Designing a nanobody against a Thiomonas ANTAR domain protein

A tryptophan on one of the target's helices offers a broad aromatic face, with polar side chains along the same helix and a hydrophobic loop nearby. The target is an ANTAR domain-containing protein from Thiomonas, and the binder is a nanobody.

Target sequence: MISRLEAAQRVIAMARLGRKPTRDAARQTLDMIDLAENQLKRHSGSGVFDLSAARAAAAVLALDHLPNEATCIGAVRVLGWTISQLRENDPA

Starting nanobody: QVQLQESGGGLVQPGGSLRLSCAASGTILSKYSTGWYRQAPGKERELVASILKSGKTFYAESVEGRFTISRDNVKNTLYLQMNSLKPEDTAMYYCRDNKYNSWGQGTQVTVSS

Predicted structure:
Amino acid sequence: MISRLEAAQRVIAMARLGRKPTRDAARQTLDMIDLAENQLKRHSGSGVFDLSAARAAAAVLALDHLPNEATCIGAVRVLGWTISQLRENDPA
Amino acid sequence: QVQLQESGGGLVQPGGSLRLSCAASGTILSKYSTGWYRQAPGKERELVASILKSGKTFYAESVEGRFTISRDNVKNTLYLQMNSLKPEDTAMYYCRDNKYNSWGQGTQVTVSS
């Protein structure tokens, strides 16, 4: 899960810099965020992790557009926080 | 066994302030990330503020600039300073331990005239 969230974060970070992903990479990014949020809900319960800002950025990319800077910043921030919390829970 | 005890909730007028406390036992708050969550009636629980073991903080956009999370490592206690309170902040507030996924019982915050 962590590596997929990191990959999604990299795609959105590059989009902030004006580098649009391929259509396939954009769709894959959205799918990874959806799968991760569903898995996090199952393991940690509703409302513990909220990836809606990341999903919003990925949805714009999936429509073949660049999200605005604020949208990208919000998405990268929430993904970074989620990754950091998951790493603290992974003892092995 | 992890125990988390929230306190400091109450009724306050819009624009007022409250300070929430979460006293912890069975875990060391400075070794893991912790945070405050809230749940209003009929809504899902949402993150309000979190602090990593490093001390780095994260806030929901709806509270950024108004709320401050902090930790007292000597008392093993997590705090949430809530300023400029709005009716939308009305909720049960919970602290959570990231390591053990443990929750307190909650403290009610009600912002109403």
């Amino acid at each position: 899960m962590i590596s997929r969230l990191e990959a999604a974060q990299r795609v959105i970070a590059m989009a902030r810099l004006g580098r649009k992903p391929t259509r396939d990479a954009a769709r894959q990014t959205l799918d990874m965020i959806d799968l991760a949020e569903n898995q996090l809900k199952r393991h940690s319960g509703s409302g513990v992790f909220d990836l809606s800002a990341a999903r919003a950025a990925a949805a714009v990319l999936a429509l073949d557009h660049l999200p605005n800077e604020a949208t990208c910043i919000g998405a990268v921030r929430v993904l970074g926080w989620t990754i950091s919390q998951l790493r603290e829970n992974d003892p092995a | 066994q992890v125990q988390l005890q929230e306190s400091g909730g109450g009724l306050v007028q819009p624009g007022g302030s409250l300070r929430l406390s979460c006293a912890a036992s069975g875990t060391i708050l400075s070794k893991y990330s912790t945070g405050w969550y809230r749940q209003a009636p009929g809504k899902e629980r949402e993150l309000v503020a979190s602090i990593l073991k490093s001390g780095k903080t994260f806030y929901a956009e709806s509270v950024e600039g108004r709320f401050t999370i902090s930790r007292d490592n000597v008392k093993n206690t997590l705090y949430l300073q809530m300023n400029s309170l709005k009716p939308e902040d009305t909720a049960m507030y919970y602290c959570r331990d990231n390591k053990y996924n443990s929750w307190g019982q909650g403290t009610q915050v009600t912002v109403s005239s």

Numbering is sequential along each chain, without an antibody scheme. All structures and outcomes here are computed predictions, and real binding may differ. Each round mutates the current lead, initially the starting nanobody.

We begin with F58W in CDR2, where the binder's Phe58 rests against target Arg77, Val78 and Trp81. The mutation is predicted to be harmful. No reliable binding pose emerges, perhaps because the larger ring fits poorly here.

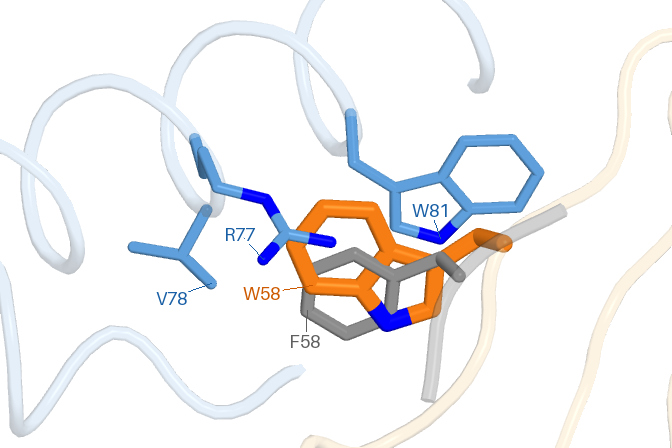
F58W beside target Arg77, Val78 and Trp81, with the old side chain gray, the new one orange and target residues blue. Only one of the repeated predictions is pictured each time, with dashes for its possible hydrogen bonds; the text follows the consensus of the predictions, so the two can differ.

The next round pairs Y32L with S50G. Tyr32 in CDR1 only grazes target Glu88, while Ser50 in CDR2 touches target Trp81 and hydrogen-bonds to Gln85. The modelled interaction gets much weaker, and its pose is uncertain. Losing the serine hydroxyl may matter, but either mutation could be responsible.

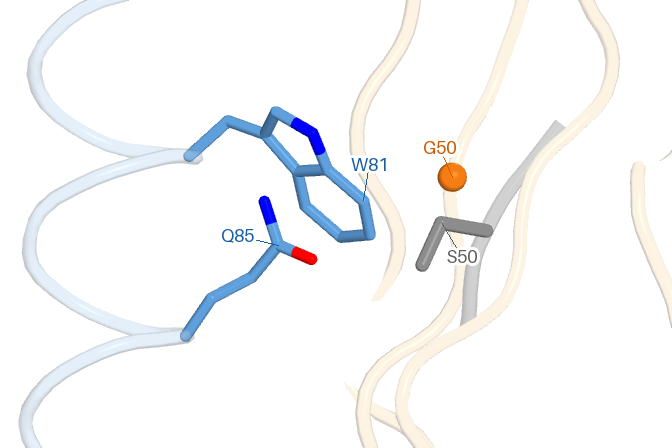
S50G near target Trp81 and Gln85.

N98F replaces a CDR3 asparagine that hydrogen-bonds to the target's Gln85 backbone and to Asn89. This is predicted to be very harmful, leaving no dependable pose. A phenyl ring cannot make side-chain hydrogen bonds like those of the amide, which this design may need.

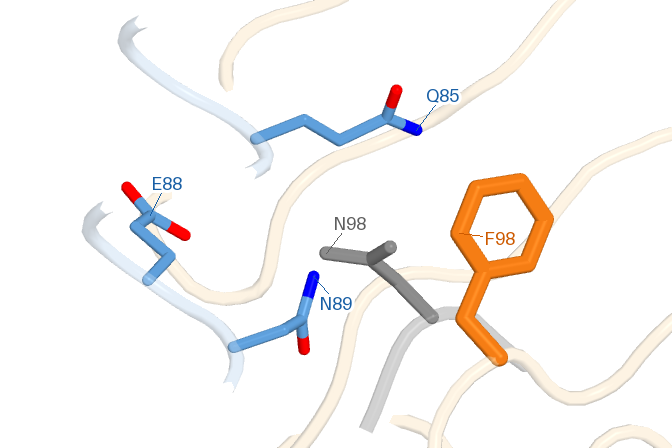
N98F near target Gln85, Glu88 and Asn89.

Y32S and F58G together remove the tyrosine at the edge of target Glu88 and the ring lying on Arg77, Val78 and Trp81. The modelled interaction weakens sharply, with no clear placement. Lost packing at position 58 is a plausible cause, though it is not isolated.

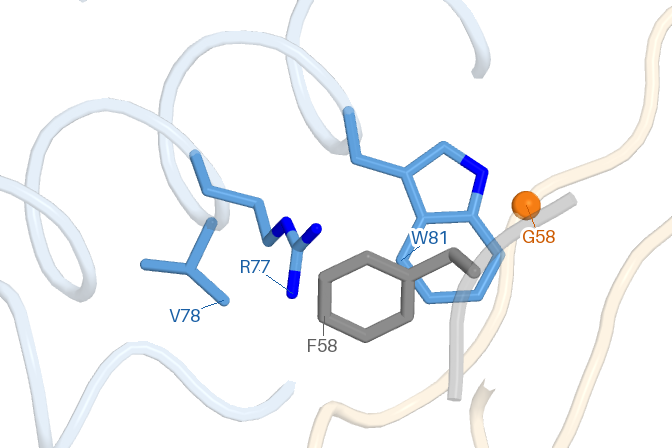
F58G near target Arg77, Val78 and Trp81.

N98L again changes the asparagine bonded to target Gln85 and Asn89. The prediction is of great harm, and the nanobody finds no convincing pose. Leucine is close to asparagine in size, suggesting that polarity matters at this position in the starting design.

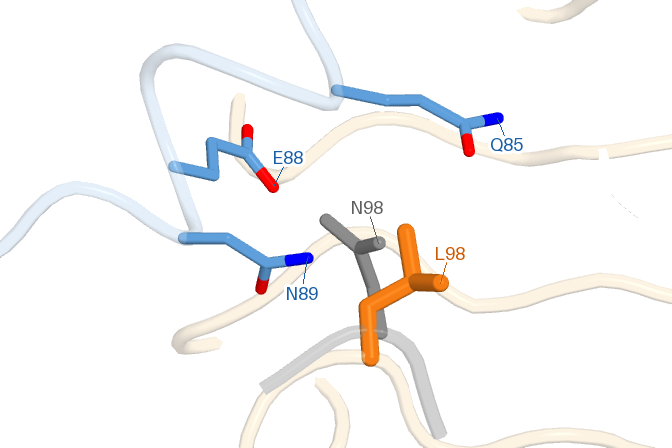
N98L, laid over the lead's pose, near target Gln85, Glu88 and Asn89.

Y32N comes with S50W, altering the light contact with target Glu88 and the serine beside Trp81 and Gln85. The pair is predicted to be strongly harmful, and no pose can be trusted. Tryptophan may crowd the serine's space, although position 32 could also contribute.

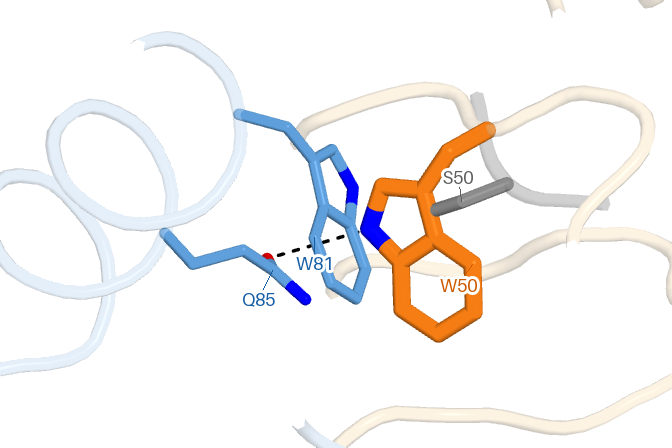
S50W near target Trp81 and Gln85.

In CDR3, K99R and Y100N change a lysine that brushes target Asn89 and a tyrosine with no consistent target contact. The modelled interaction becomes far weaker and loses its defined pose. The contacts do not explain this, and the starting design remains the current lead.

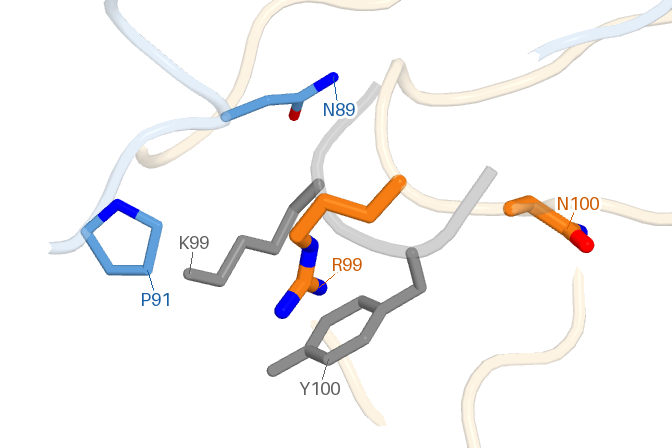
K99R and Y100N, laid over the lead's pose, near target Asn89 and Pro91.

K53S shortens a CDR2 lysine that lies against target Glu88. It is predicted to be helpful and is carried forward. Ser53 hydrogen-bonds to Glu88 through both backbone and side chain, so a small residue may let the loop meet the carboxylate better. Elsewhere, the binder's Ser33 loses its side-chain bond to Glu88, Ser50 its bond to Gln85, and Phe58 its contact with Val78.

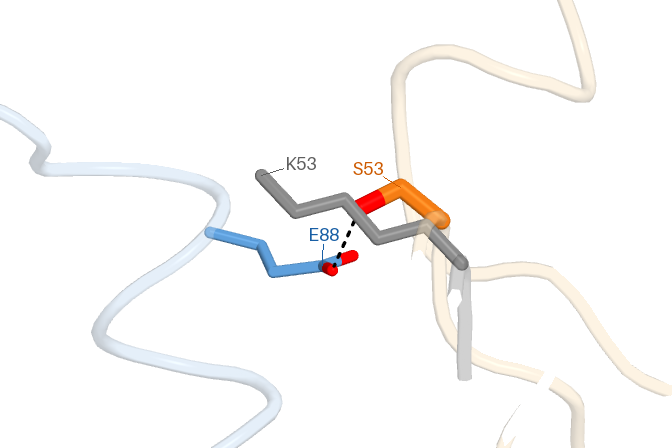
K53S beside target Glu88.

L52F changes the neighboring leucine, which now touches target Trp81, Ser84 and Glu88. The modelled interaction gets much stronger, making this the current lead. Phe52 keeps those contacts and reaches Gln85, while the binder's Ser50 gains hydrogen bonds to Trp81 and Gln85, and Asn98 gains one to Gln85. The broad ring probably covers the helix better and settles the polar groups around it.

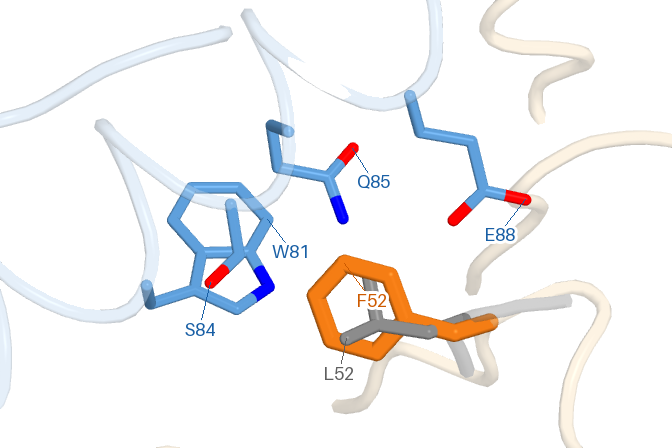
L52F beside target Trp81, Ser84, Gln85 and Glu88.

Y32F removes the hydroxyl from the tyrosine that skims target Glu88. The mutation is predicted to be harmless, but brings no gain and is not kept. Phenylalanine makes the same faint contact, so the hydroxyl seems dispensable.

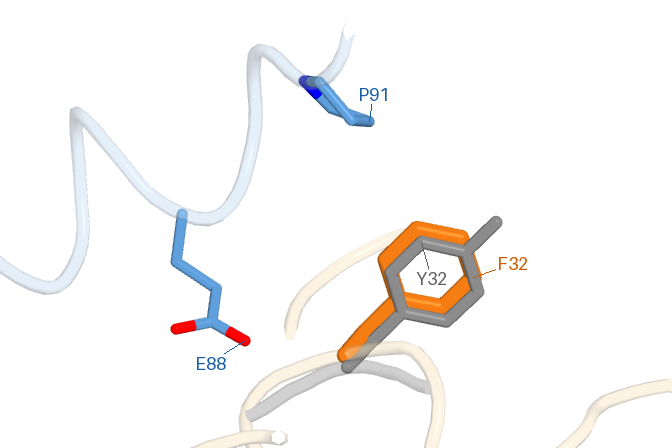
Y32F near target Glu88 and Pro91.

S53A takes the hydroxyl from the serine bonded to target Glu88. The modelled interaction is essentially unchanged, and serine stays. Ala53 has no lasting target contact and other contacts shift, with the binder's Ser33 regaining its side-chain bond to Glu88. That compensation may explain the tie, and it suggests that small size matters more than the hydroxyl at position 53.

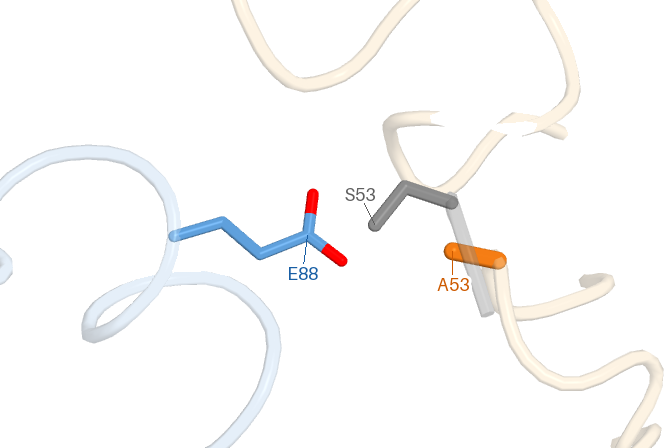
S53A beside target Glu88.

Y32R and N98A alter the tyrosine near target Glu88 and the asparagine bonded to Gln85 and Asn89. Together they weaken the modelled interaction. Arg32 only brushes Glu88 and Asn89, and Ala98 simply rests on Asn89, although the binder's Ser33 gains a backbone bond to that residue. Alanine may give up the amide's bonds without adding enough surface, but the mutations cannot be separated.

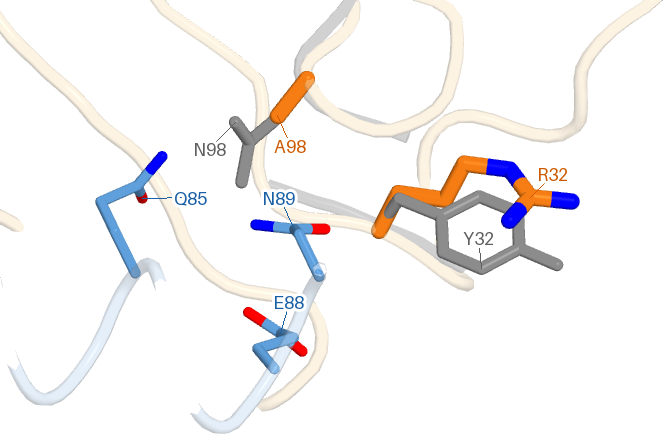
N98A and Y32R near target Gln85, Glu88 and Asn89.

R96F and N98F come together in CDR3, where Arg96 leans on target Val48 and Asn98 bonds to Gln85 and Asn89. The combination is predicted to be helpful and becomes the current lead. Phe96 keeps the Val48 contact, while Phe98 spans Val48, Phe49, Trp81, Gln85 and Asn89. The binder's Ser33 gains hydrogen bonds to Asn89, and its Asn101 trades a bond to the Ser44 backbone for one to the His43 backbone.

The rings plausibly form a hydrophobic cluster joining the target's loop and helix. Yet N98F alone was predicted to be very harmful in the starting design. The difference could lie in Phe96, the remodelled CDR2, or both, so neither new mutation earns the credit alone.

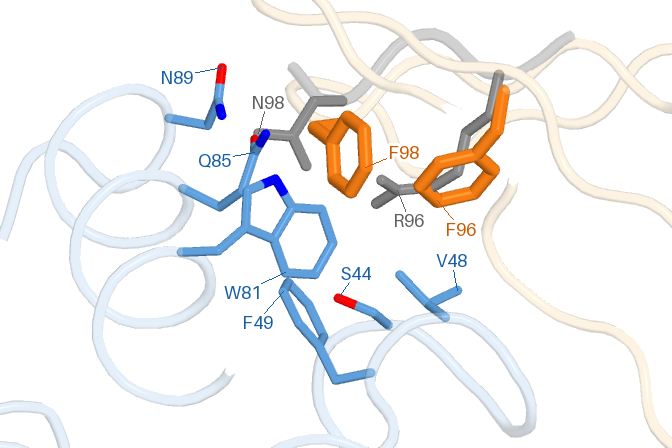
N98F and R96F near target Val48, Phe49, Trp81, Gln85 and Asn89.

Y32F returns in this background, where Tyr32 lightly touches target Glu88 and Asn89. It is again predicted to be harmless and is left aside. The same marginal contacts persist, consistent with an unneeded hydroxyl.

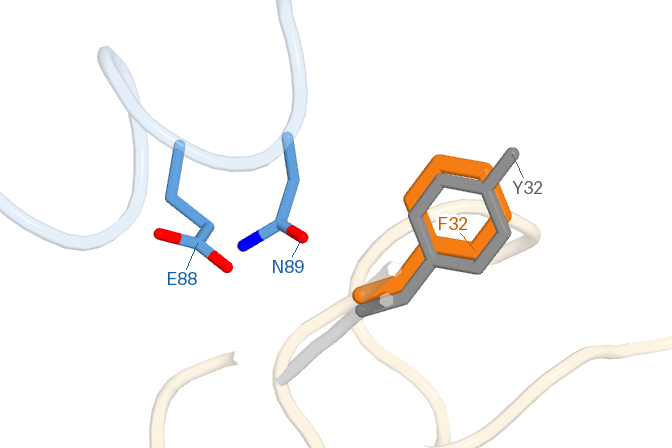
Y32F near target Glu88 and Asn89.

K31R and K99R swap lysines at the rim, Lys31 in CDR1 grazing target Glu88 and Lys99 grazing Asn89 and Pro91. The modelled interaction holds about level, and the lead stands. The arginines keep the charge and the same slight contacts, which probably explains the indifference.

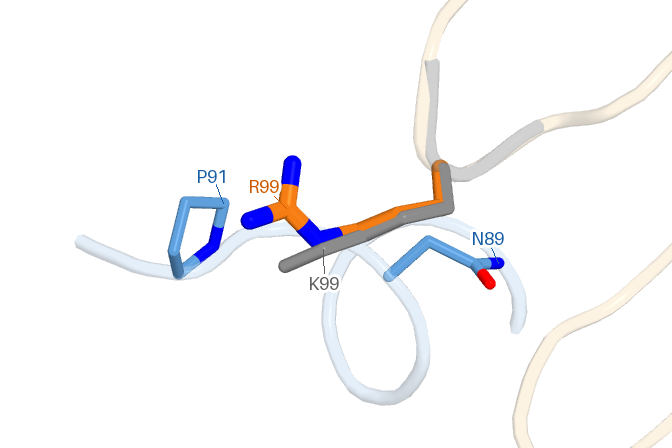
K99R near target Asn89 and Pro91.

F58P replaces the ring lying against target Arg77 and Trp81. Harm is predicted, so phenylalanine stays. Pro58 touches only Trp81, and the salt bridge from binder Glu64 to Arg77 disappears, although binder Lys99 gains contact with Asn89. The phenyl ring may help hold Arg77 in place, and proline may also distort the backbone.

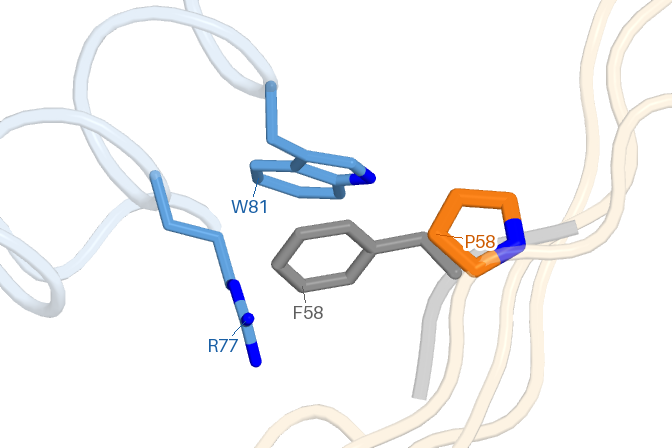
F58P near target Arg77 and Trp81.

K99R alone changes the lysine at the fringe of target Asn89 and Pro91. It is predicted to be harmless and is not adopted. Arg99 settles against Asn89 without evident benefit. This tolerance points to Y100N as the problem in the earlier pair, though the background has since changed.

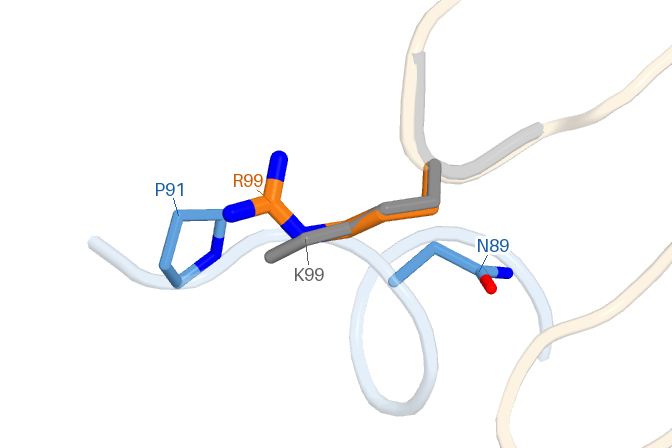
K99R beside target Asn89 and Pro91.

The best design overall carries L52F, K53S, R96F and N98F. Its modelled interaction is much stronger than that of the starting nanobody, and its interface is predicted with confidence.

Final nanobody: QVQLQESGGGLVQPGGSLRLSCAASGTILSKYSTGWYRQAPGKERELVASIFSSGKTFYAESVEGRFTISRDNVKNTLYLQMNSLKPEDTAMYYCFDFKYNSWGQGTQVTVSS

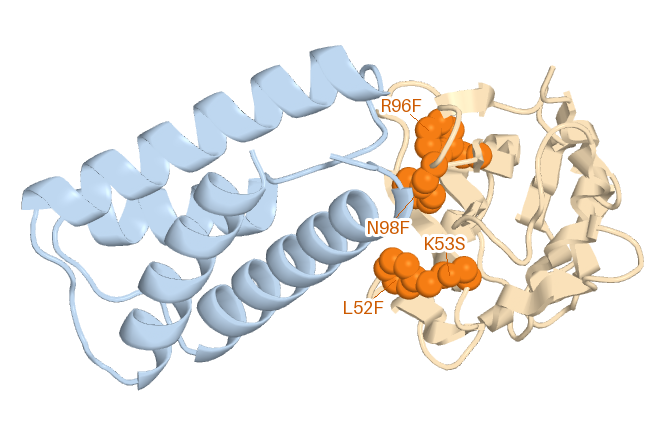
The final complex, with the target pale blue, the binder pale orange and side chains that differ from the start as orange spheres.

For this target, the predictions favor aromatic packing around Trp81, supplied by the binder's Phe52, Phe58 and Phe98. The target's Val48 takes hydrophobic cover from Phe96, Phe98 and the framework residues Tyr37 and Trp103. Phenylalanine at binder position 98 is favored only alongside Phe96 and the altered CDR2, and asparagine is preferred in the starting design.

The target's polar Gln85, Glu88 and Asn89 suit small partners, with serines at binder positions 33 and 50 and serine or alanine at 53. Its Arg77 is met by the binder's Glu64 and the Tyr59 backbone. Conservative swaps at binder positions 31, 32 and 99 offer no predicted gain. The predictions argue against replacing Phe58 with tryptophan or proline, and urge caution with glycine at 58, glycine or tryptophan at 50, asparagine at 100 and nonaromatic residues at 32, all of which were tested only in pairs.